# Designing an antibody against an arabinanase domain-containing protein

The target is the extracellular endo-alpha-(1->5)-L-arabinanase C-terminal domain-containing protein from Bacteroidota.

Target sequence: MKLFITLLLCGFGLISNAQTSKELIGKWKLVKETKDGVVTTPTDVYQVFMEDGIFQGINGSNSRKGKWKLSDDNKELTIKISIISIKFSVDYFDAKKRTISSDKTGKLEYVKVE

Starting antibody Fv, with heavy (HC) and light (LC) chains each numbered sequentially: VH: QVQLQESGPGLVKPSETLSLTCTVSGFSVSDYPLHWVRQAPGKGLEWLGVILDKGLTYYNTPFTSRLTISVDTSKNQFSLKLSSVTAADTAVYYCARDDDDYFDHWGQGTLVTVSS VL: EIVLTQSPDFQSVTPKEKVTITCRASQSVGNALHWYQQKPDQSPKLLIKHASELQSGIPSRFSGSGSGTDFTLTINSLEAEDAATYYCQQFGDEHITFGQGTKLEIK

Predicted complex (target, then binder):
């Protein structure tokens, strides 16, 4: 049963070290935000990742176009809007859920909706 | 109609803080990156900084210690504060809207003179 | 920092002539190079975006070309109202810069 212990250390659904650009493509709903110990549950906030590094941030009826890039090791996500770049740590990723964090935004949890 | 309009005092004393507001109409301050650009009399254009959202700002290197850009979504306004001003800060100050990495709309500009 | 160098700094021109203004970037900016016109006591006005795309409402006598580091603004058949200062602007990786300006005057 050594394989079971190895799987527990890697953790099903806790393996977030391989985030591919194909699996990131799509629309993700922000479901939980944690900053400075304060938890919020925003509504109508989305991130859309498209081919060729195209990004759209959505908040209600408002949207902003930008660019995205994953680092070669898939551990860092950069979102650039205008000249402003925010570098996120990719804390967790699978095909349905993702968690990112930065010093400026705190912890952001998404579920894939499209 | 997309419009941007700068407002604030036209005269500021040395060492004080320059404070300007840009009021926008025809779009929400939340929809576009918004910039401040200035022009000293008879000189070229100088980019100061940009705001995307509360706490999401980027300032041109010479201004990082003195410049604050902020946004008030309820008033559809964004603002500039430049501390510790000198005569070198005398300029026309413009606000501008960033649409896909170019400035498609500018305010009329407001002259701020720094003088004793 | 990406430095934009315009040429010439100043040109006295005759109406109906073709005018060419250049902008050189110290590093490649791809097509992220834009042109503005500024008349005395007015705010800048966008002419050309992404090196060659004419902004809506701008007369077709204006055109832009180039990519990477070398860019050109062309005015075919200059009109008196085109007397102004022209700026190139880059939107590169680290910050926004403008060229020093090219002033056109009518002879």
């Amino acid at each position: 049963m050594k394989l079971f212990i190895t799987l527990l250390l890697c953790g099903f659904g806790l393996i977030s070290n391989a985030q591919t650009s194909k699996e990131l493509i799509g629309k993700w709903k922000l479901v939980k935000e944690t900053k400075d110990g304060v938890v919020t549950t925003p509504t109508d906030v989305y991130q859309v990742f498209m081919e060729d590094g195209i990004f759209q941030g959505i908040n209600g009826s408002n949207s902003r176009k930008g660019k995205w890039k994953l680092s070669d090791d898939n551990k860092e996500l950069t979102i650039k809007i205008s000249i402003i770049s925010i570098k996120f740590s990719v804390d967790y990723f699978d095909a349905k859920k993702r968690t990112i964090s930065s010093d400026k935004t705190g912890k952001l949890e998404y579920v894939k909706v499209e | 109609q997309v419009q941007l309009q700068e407002s604030g005092p036209g005269l500021v004393k040395p060492s004080e803080t320059l404070s300007l507001t840009c009021t926008v109409s025809g779009f929400s301050v939340s929809d576009y990156p918004l910039h401040w650009v200035r022009q000293a009399p008879g000189k070229g254009l100088e980019w100061l900084g940009v705001i995307l959202d509360k706490g999401l700002t980027y300032y041109n290197t010479p201004f990082t210690s003195r410049l604050t850009i902020s946004v008030d979504t309820s008033k559809n306004q964004f603002s500039l504060k430049l501390s510790s001003v000198t005569a070198a800060d005398t300029a026309v100050y413009y606000c501008a809207r960033d649409d896909d990495d170019y400035f498609d709309h500018w305010g009329q500009g407001t002259l701020v003179t720094v003088s004793s | 920092e990406i430095v934009l160098t315009q040429s010439p700094d100043f040109q006295s021109v005759t109406p109906k002539e073709k005018v060419t203004i250049t902008c050189r970037a110290s590093q490649s900016v791809g097509n992220a190079l834009h042109w503005y016109q500024q008349k005395p006591d007015q705010s800048p006005k966008l002419l050309i975006k992404h090196a060659s795309e004419l902004q809506s409402g701008i007369p077709s006598r204006f055109s832009g070309s180039g990519s990477g580091t070398d860019f050109t603004l062309t005015i075919n058949s200059l009109e008196a109202e085109d007397a102004a200062t022209y700026y190139c602007q880059q939107f590169g990786d680290e910050h926004i810069t403008f060229g020093q300006g090219t002033k056109l005057e009518i002879k």

Every structure and effect described here is predicted, and none comes from a measurement.

## Step 1: HC Tyr32Asn, HC Asp53Lys, LC Ile96Val

In the starting design, HC Tyr32 and HC Asp53 graze target Arg64, and LC Ile96 grazes target Ile83. The mutations are predicted to be very harmful, and the start remains the running best.

No reliable pose emerges. Lysine may repel target Arg64, but its effect cannot be separated from the others.

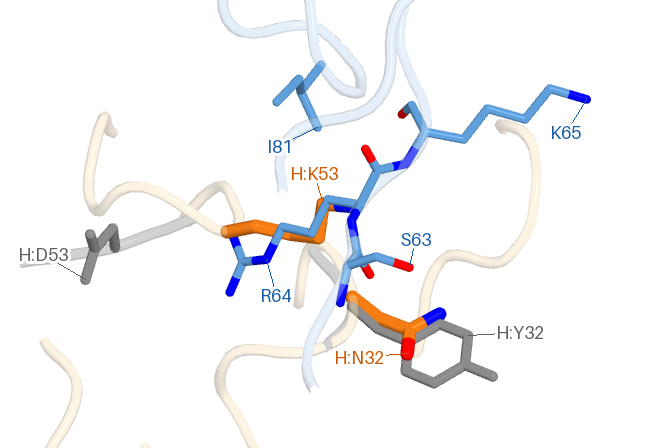
HC Asp53Lys and HC Tyr32Asn laid onto the earlier pose, with old side chains gray, new ones orange, and target Ser63, Arg64, Lys65 and Ile81 blue. Dashes in these pictures mark polar contacts in a single prediction; some don't hold up in repeat predictions, and the text doesn't count them.

## Step 2: HC Leu52Ile, HC Asp53Tyr

HC Leu52 rests against target Ile81 and Ile84 and makes a backbone hydrogen bond to target Arg64, which HC Asp53 only brushes. Predicted binding is essentially unchanged, so neither mutation is kept.

Isoleucine retains the nonpolar contacts but loses the bond. Tyrosine lies against target Arg64 and hydrogen-bonds to target Asn59, so gains and losses may cancel.

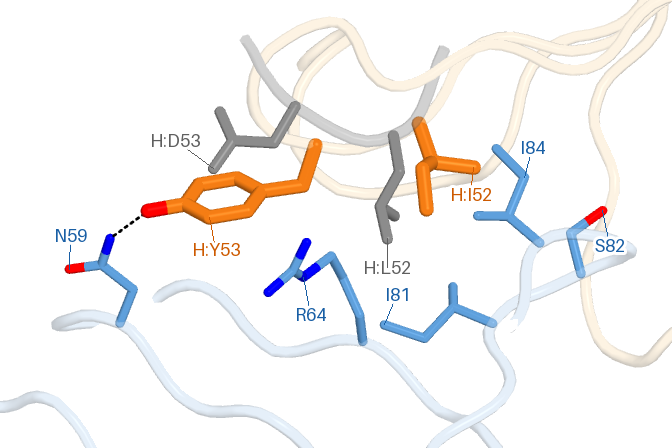
HC Leu52Ile and HC Asp53Tyr with target Asn59, Arg64, Ile81 and Ile84.

## Step 3: HC Leu52Ile, HC Tyr58Arg

The same change at HC Leu52 now accompanies one at HC Tyr58, which contacts target Ile83. The pair is predicted to be harmless but no advance, and is set aside.

Isoleucine meets target Arg64, Ile81 and Ile84, while arginine spans target Ile83 and Ile84. Arginine's long hydrocarbon stem can probably stand in for the ring.

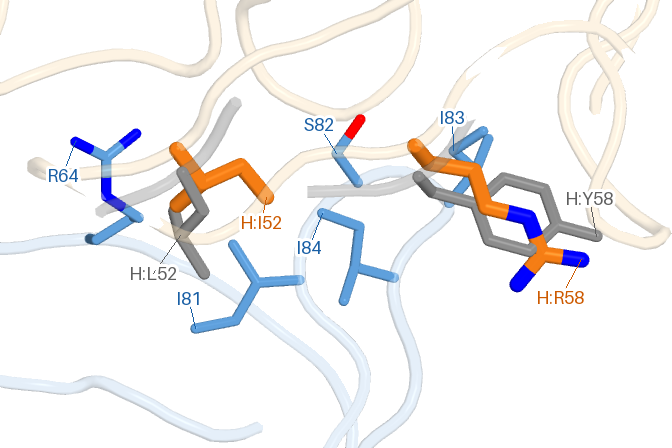
HC Leu52Ile and HC Tyr58Arg with target Arg64, Ile81, Ile83 and Ile84.

## Step 4: HC Asp31Asn, HC Asp98Glu, HC Asp101Phe

HC Asp31 sits against target Asn62. HC Asp98 hydrogen-bonds to target Ser82, which HC Asp101 scarcely reaches. Predicted binding is improved, and this variant becomes the running best.

Phenylalanine covers target Gly66, Lys67, Lys80 and Ser82. Glutamate keeps the hydrogen bond and adds packing, while asparagine makes only light contact. A flat ring suits the surface offered by glycine and lysine stems, which may contribute, though the credit belongs to the set.

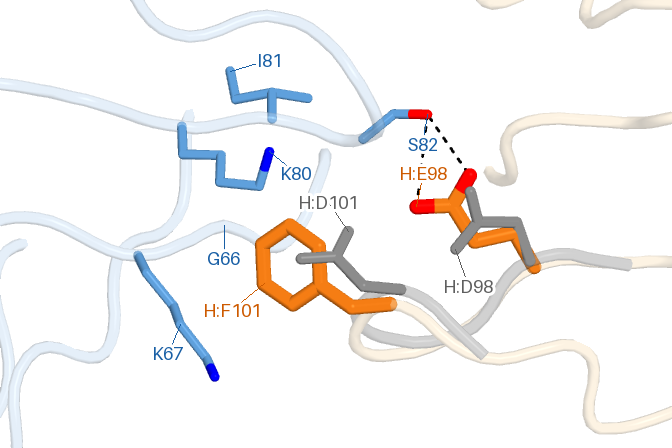
HC Asp101Phe and HC Asp98Glu with target Gly66, Lys67, Lys80 and Ser82, the old binder laid onto the new pose.

## Step 5: LC Phe91Leu, LC Gly92Tyr, LC Ile96Val

LC Phe91 contacts target Ser82 and Ile83, LC Gly92 skims target Lys80 and Ile83, and LC Ile96 now leans on target Ile83. The variant scores about level with the running best and is not retained.

Leucine keeps the ring's partners, suggesting that aromaticity is unnecessary here. Tyrosine adds little contact, and valine falls away from the target.

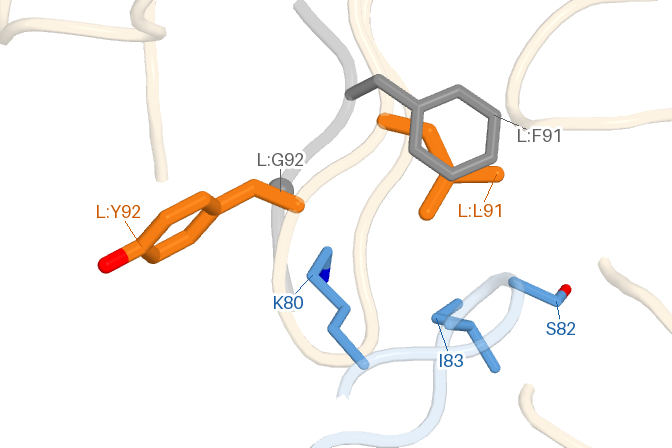
LC Phe91Leu and LC Gly92Tyr with target Lys80, Ser82 and Ile83.

## Step 6: HC Val50Ser, HC Lys54Val, LC Glu94Trp

HC Val50 touches target Ile83, whose backbone hydrogen-bonds to that of LC Glu94. HC Lys54 has no lasting target contact. The predicted effect is strongly negative, and the set is dropped.

The complex cannot be modelled with confidence. Serine may strip nonpolar cover from target Ile83, or tryptophan may fit poorly beside it.

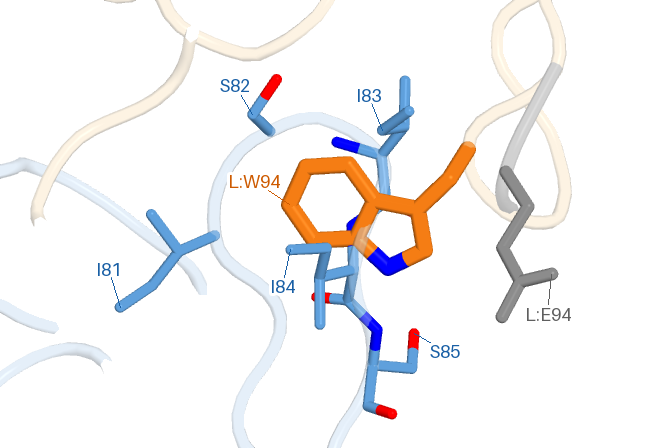
LC Glu94Trp laid onto the earlier pose, with target Ile81 through Ser85.

## Step 7: HC Leu56Val, LC Phe91Leu, LC Asp93Leu

HC Leu56 contacts target Ile84, and LC Phe91 contacts target Ser82 and Ile83. LC Asp93 forms a salt bridge with target Lys80 and a hydrogen bond to target Ser85. Predicted affinity is much lower, so the running best stands.

LC Leu91 keeps its packing and gains a backbone bond to target Lys80, but valine hardly reaches target Ile84, and HC Leu52 loses its bond to target Arg64. LC Leu93 presses on target Lys80, and placing a greasy group against that charge may be costly.

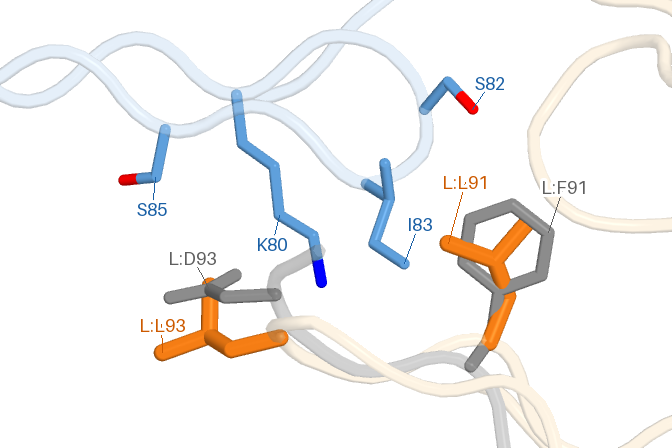
LC Phe91Leu and LC Asp93Leu with target Lys80, Ser82, Ile83 and Ser85.

## Step 8: HC Asn31Glu, HC Leu52Ala, LC Gly92Ser

HC Asn31 brushes target Ser61 through Arg64, and LC Gly92 brushes target Lys80 and Ile83. HC Leu52 bonds to target Arg64 and sits against target Ser82 and Ile84. The combination is predicted to be harmful and is discarded.

Glutamate and serine gain backbone hydrogen bonds to target Arg64 and Lys80, respectively. Alanine, however, keeps only a faint touch on target Ile84, and HC Asp99 loses a salt bridge to target Lys65. Lost bulk at HC 52 is a plausible cause.

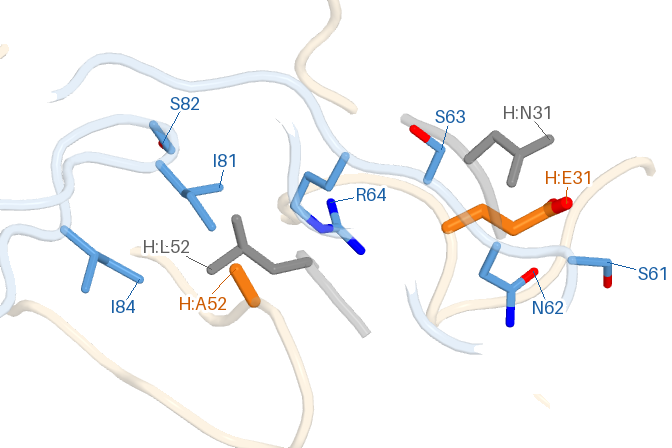
HC Leu52Ala and HC Asn31Glu with target Asn62, Arg64, Ser82 and Ile84.

## Step 9: HC Leu56Lys, HC Tyr58Val, LC Glu94His

HC Leu56 meets target Ile84, HC Tyr58 covers target Ile83 and Ile84, and LC Glu94 pairs with the backbone of target Ile83. This variant scores far below the running best and goes no further.

There is no dependable pose to inspect. Shortening HC 58 while putting a charge at HC 56 may leave the target's isoleucines poorly covered.

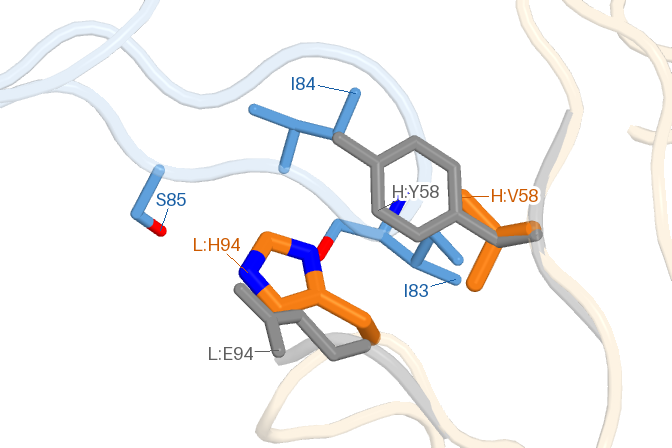
HC Tyr58Val and LC Glu94His laid onto the earlier pose, with target Ile83, Ile84 and Ser85.

## Step 10: HC Leu52Ile, LC Gly92Lys, LC Asp93Ser

HC Leu52 engages target Arg64, Ser82 and Ile84. LC Gly92 skims target Lys80 and Ile83, while LC Asp93 bonds to target Lys80 and Ser85. Predicted binding is about unchanged, and nothing carries forward.

Isoleucine preserves leucine's contacts. Serine gives up aspartate's bonds, but lysine adds a backbone bond to target Lys80, and HC Asp53 gains a salt bridge to target Arg64. These may compensate, or the lost bonds may matter little.

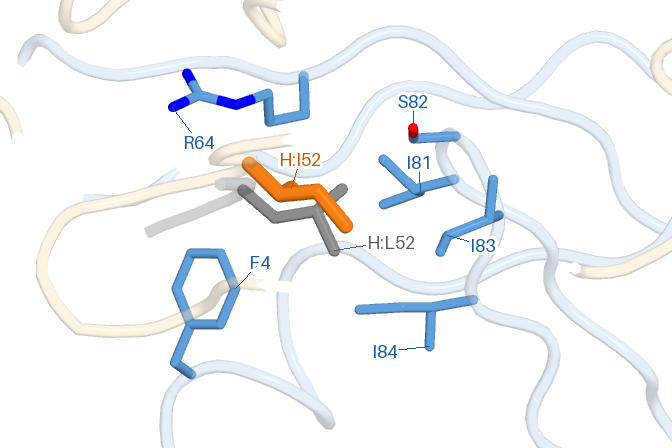
HC Leu52Ile with target Arg64, Ile81, Ser82 and Ile84.

## Step 11: HC Lys54Pro, LC Phe91Leu

HC Lys54 makes no consistent target contact, while LC Phe91 lies against target Ser82 and Ile83. The pair is predicted to be helpful, and both mutations join the running best.

Proline also stays off the target, leucine keeps the same partners, and HC Asp53 forms a salt bridge with target Arg64. Because proline restricts the backbone, it may steady this loop, although its contribution is not isolated.

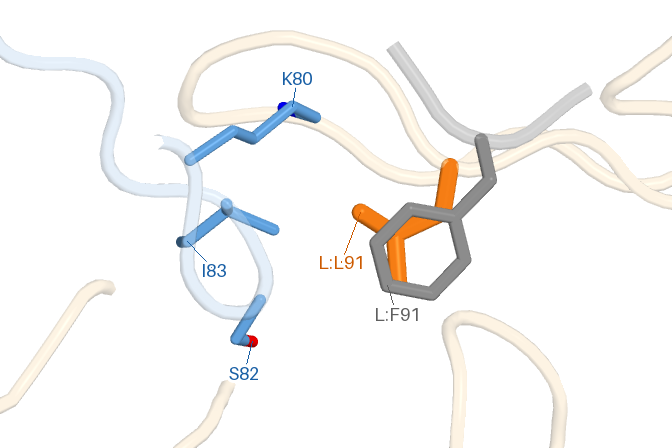
LC Phe91Leu with target Lys80, Ser82 and Ile83.

## Step 12: HC Asp53Ser, HC Leu56Thr, LC Asp93Ser

HC Asp53 and LC Asp93 form salt bridges with target Arg64 and Lys80, respectively, and HC Leu56 contacts target Ile84. The predicted effect is roughly neutral, leaving the running best in place.

Both bridges disappear, and threonine only grazes target Ile84. Exposed salt bridges often yield little net benefit because water competes for the charges, which may explain this tolerance.

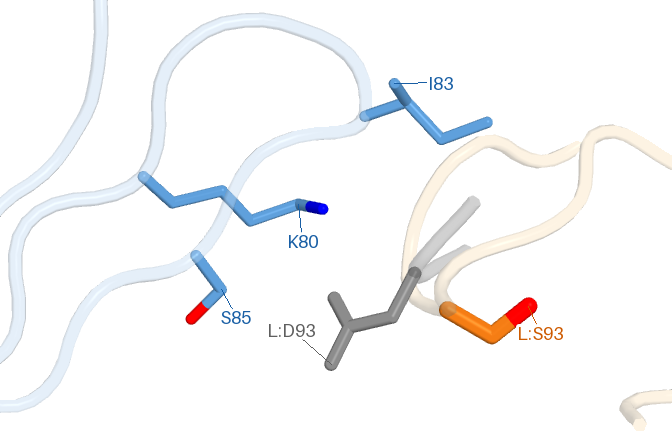
LC Asp93Ser with target Lys80, Ile83 and Ser85.

## Step 13: HC Ser30His, HC Tyr58Leu

HC Ser30 makes a backbone hydrogen bond to target Arg64, and HC Tyr58 spans target Ile83 and Ile84. Predicted binding is reduced, so neither mutation stays.

Both positions keep their partners, and histidine adds packing and a hydrogen bond to target Asn62. HC Phe101 loses touch with target Lys80, but overall the contacts do not explain the decline.

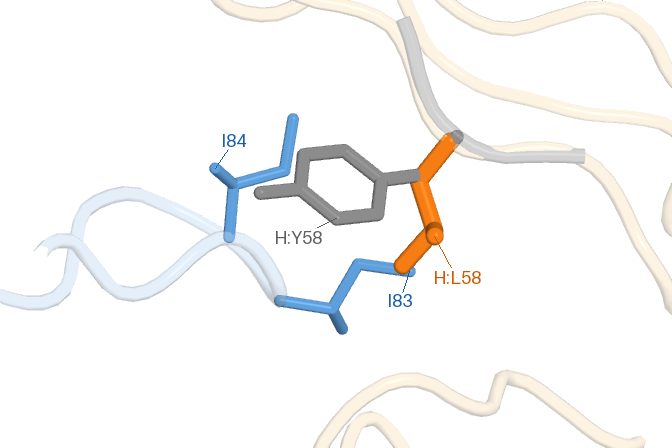
HC Tyr58Leu with target Ile83 and Ile84, the old binder laid onto the new pose.

## Step 14: HC Ser30Tyr, HC Leu56Met, LC Leu91His

HC Ser30 bonds to target Arg64, HC Leu56 meets target Ile84, and LC Leu91 meets target Ser82 and Ile83. The variant scores below the running best and is dropped.

Tyrosine and histidine retain those contacts, while methionine shifts to target Ile86. LC Glu94 loses its backbone bond to target Ile83, and HC Phe101 again leaves target Lys80. Histidine may be too polar for its setting, or a ring at HC 30, shared with step 13, may be unfavorable.

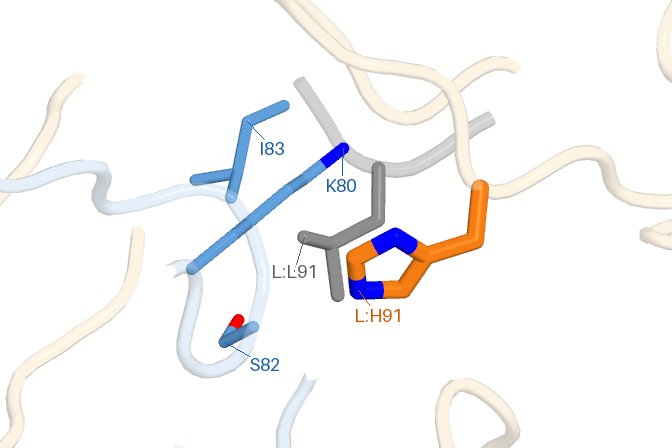
LC Leu91His with target Lys80, Ser82 and Ile83.

## Step 15: HC Asn31Ser, HC Glu98Asp, LC Ile96Thr

HC Asn31 skims target Asn62 through Arg64, HC Glu98 bonds to and rests against target Ser82, and LC Ile96 contacts target Ile83. Predicted affinity is far lower, and the set is rejected.

Serine gains a hydrogen bond to target Asn62, aspartate keeps glutamate's contacts, and threonine scarcely reaches target Ile83. A hydroxyl beside that nonpolar residue may hurt, but the contacts hardly account for so large a fall.

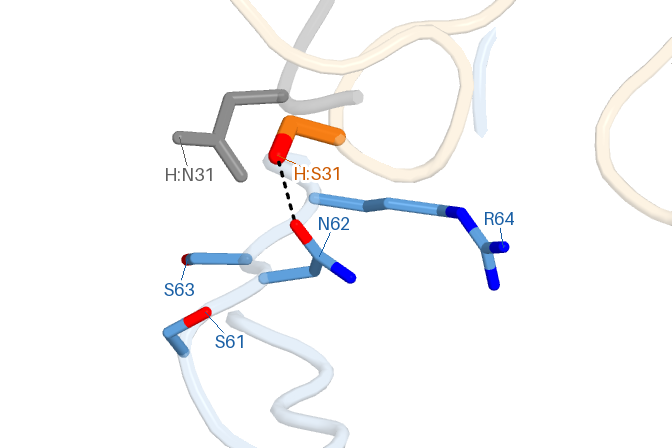
HC Asn31Ser with target Ser61 through Arg64.

## Step 16: HC Phe101Asp, LC Asp93Glu, LC Glu94Tyr

HC Phe101 covers target Gly66, Lys67, Lys80 and Ser82. LC Asp93 bridges to target Lys80, and LC Glu94 pairs with the backbone of target Ile83. Together the mutations are predicted to be harmless, though they are not adopted.

Aspartate trades the ring's packing for a salt bridge to target Lys80, and glutamate turns to target Ser85. Tyrosine keeps the backbone pairing, covers target Ile83 and Ile84, and hydrogen-bonds to target Ser85 and Lys104. These gains may offset the missing phenylalanine.

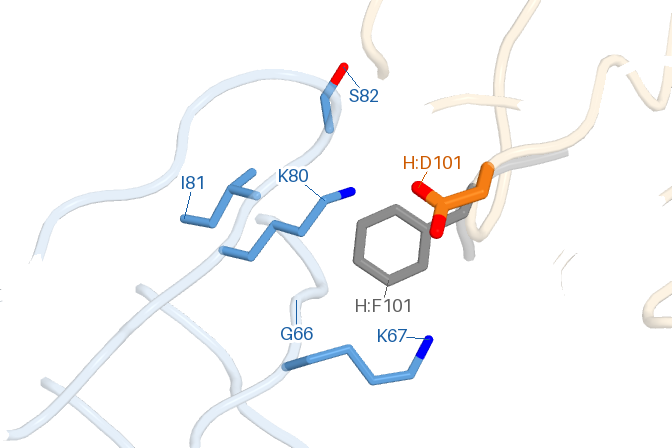
HC Phe101Asp with target Gly66, Lys67, Lys80 and Ser82.

## Step 17: HC Leu56Thr, LC Ala32Ser, LC Ile96Val

HC Leu56 contacts target Ile84, LC Ile96 contacts target Ile83, and LC Ala32 has no stable target partner. The predicted effect is positive, making this the running best.

Serine and its neighbor LC Asn31 both hydrogen-bond to target Lys67, and HC Asp100 settles against target Lys65. Threonine and valine touch only lightly, and HC Asp53 loses its salt bridge. Since both of those mutations appeared in neutral variants, serine is the likeliest contributor, though it is never tested alone.

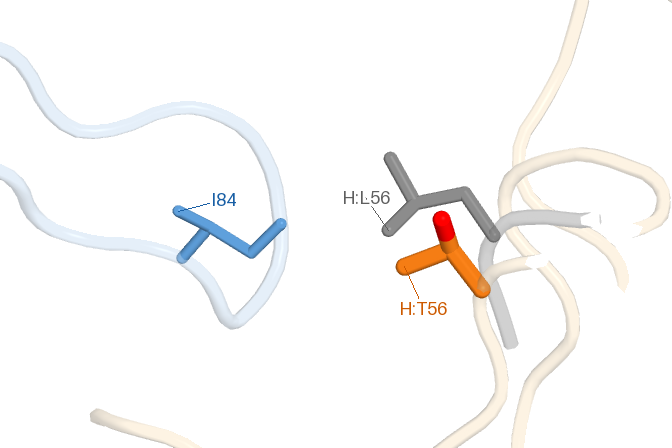
HC Leu56Thr with target Ile84.

## The final design and what the target wants

The step 17 design is the overall best and scores far above the start, with a moderately confident predicted interface. It carries HC Asp31Asn, Lys54Pro, Leu56Thr, Asp98Glu and Asp101Phe, plus LC Ala32Ser, Phe91Leu and Ile96Val.

Final sequence: VH: QVQLQESGPGLVKPSETLSLTCTVSGFSVSNYPLHWVRQAPGKGLEWLGVILDPGTTYYNTPFTSRLTISVDTSKNQFSLKLSSVTAADTAVYYCAREDDFYFDHWGQGTLVTVSS VL: EIVLTQSPDFQSVTPKEKVTITCRASQSVGNSLHWYQQKPDQSPKLLIKHASELQSGIPSRFSGSGSGTDFTLTINSLEAEDAATYYCQQLGDEHVTFGQGTKLEIK

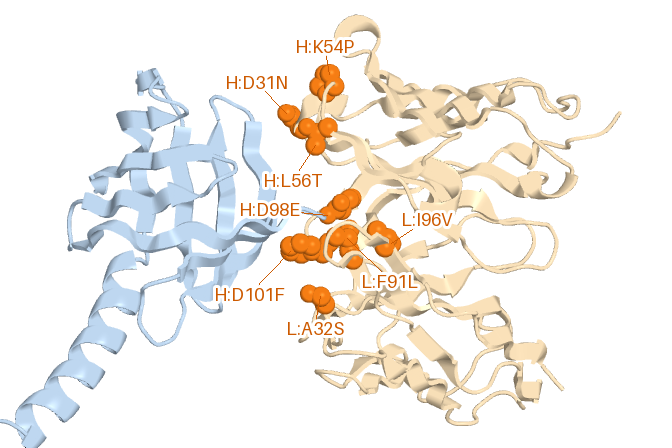
The final complex, with the target pale blue, the binder pale orange and side chains that differ from the start as orange spheres.

The predictions favor nonpolar cover around target Ser82, Ile83 and Ile84: valine at HC 50, leucine or isoleucine at HC 52, a long side chain such as tyrosine at HC 58, leucine or phenylalanine at LC 91, and isoleucine or valine at LC 96. Phenylalanine at HC 101 extends that cover over target Gly66, Lys67 and Lys80, although aspartate is tolerated alongside other changes.

Around this core, they favor hydrogen bonds from HC Glu98 to target Ser82 and from LC Asn31 and Ser32 to target Lys67. Backbone bonds link HC 30 and 52 to target Arg64, and LC 94 to target Ile83. The salt bridges from HC 53 and LC 93 appear dispensable.

The predictions disfavor sets that shrink HC 52 or 58, put polar groups at HC 50, LC 91 or LC 96, or place a ring at HC 30, lysine at HC 53 or leucine at LC 93. Each of these warnings is an inference from mutations made together.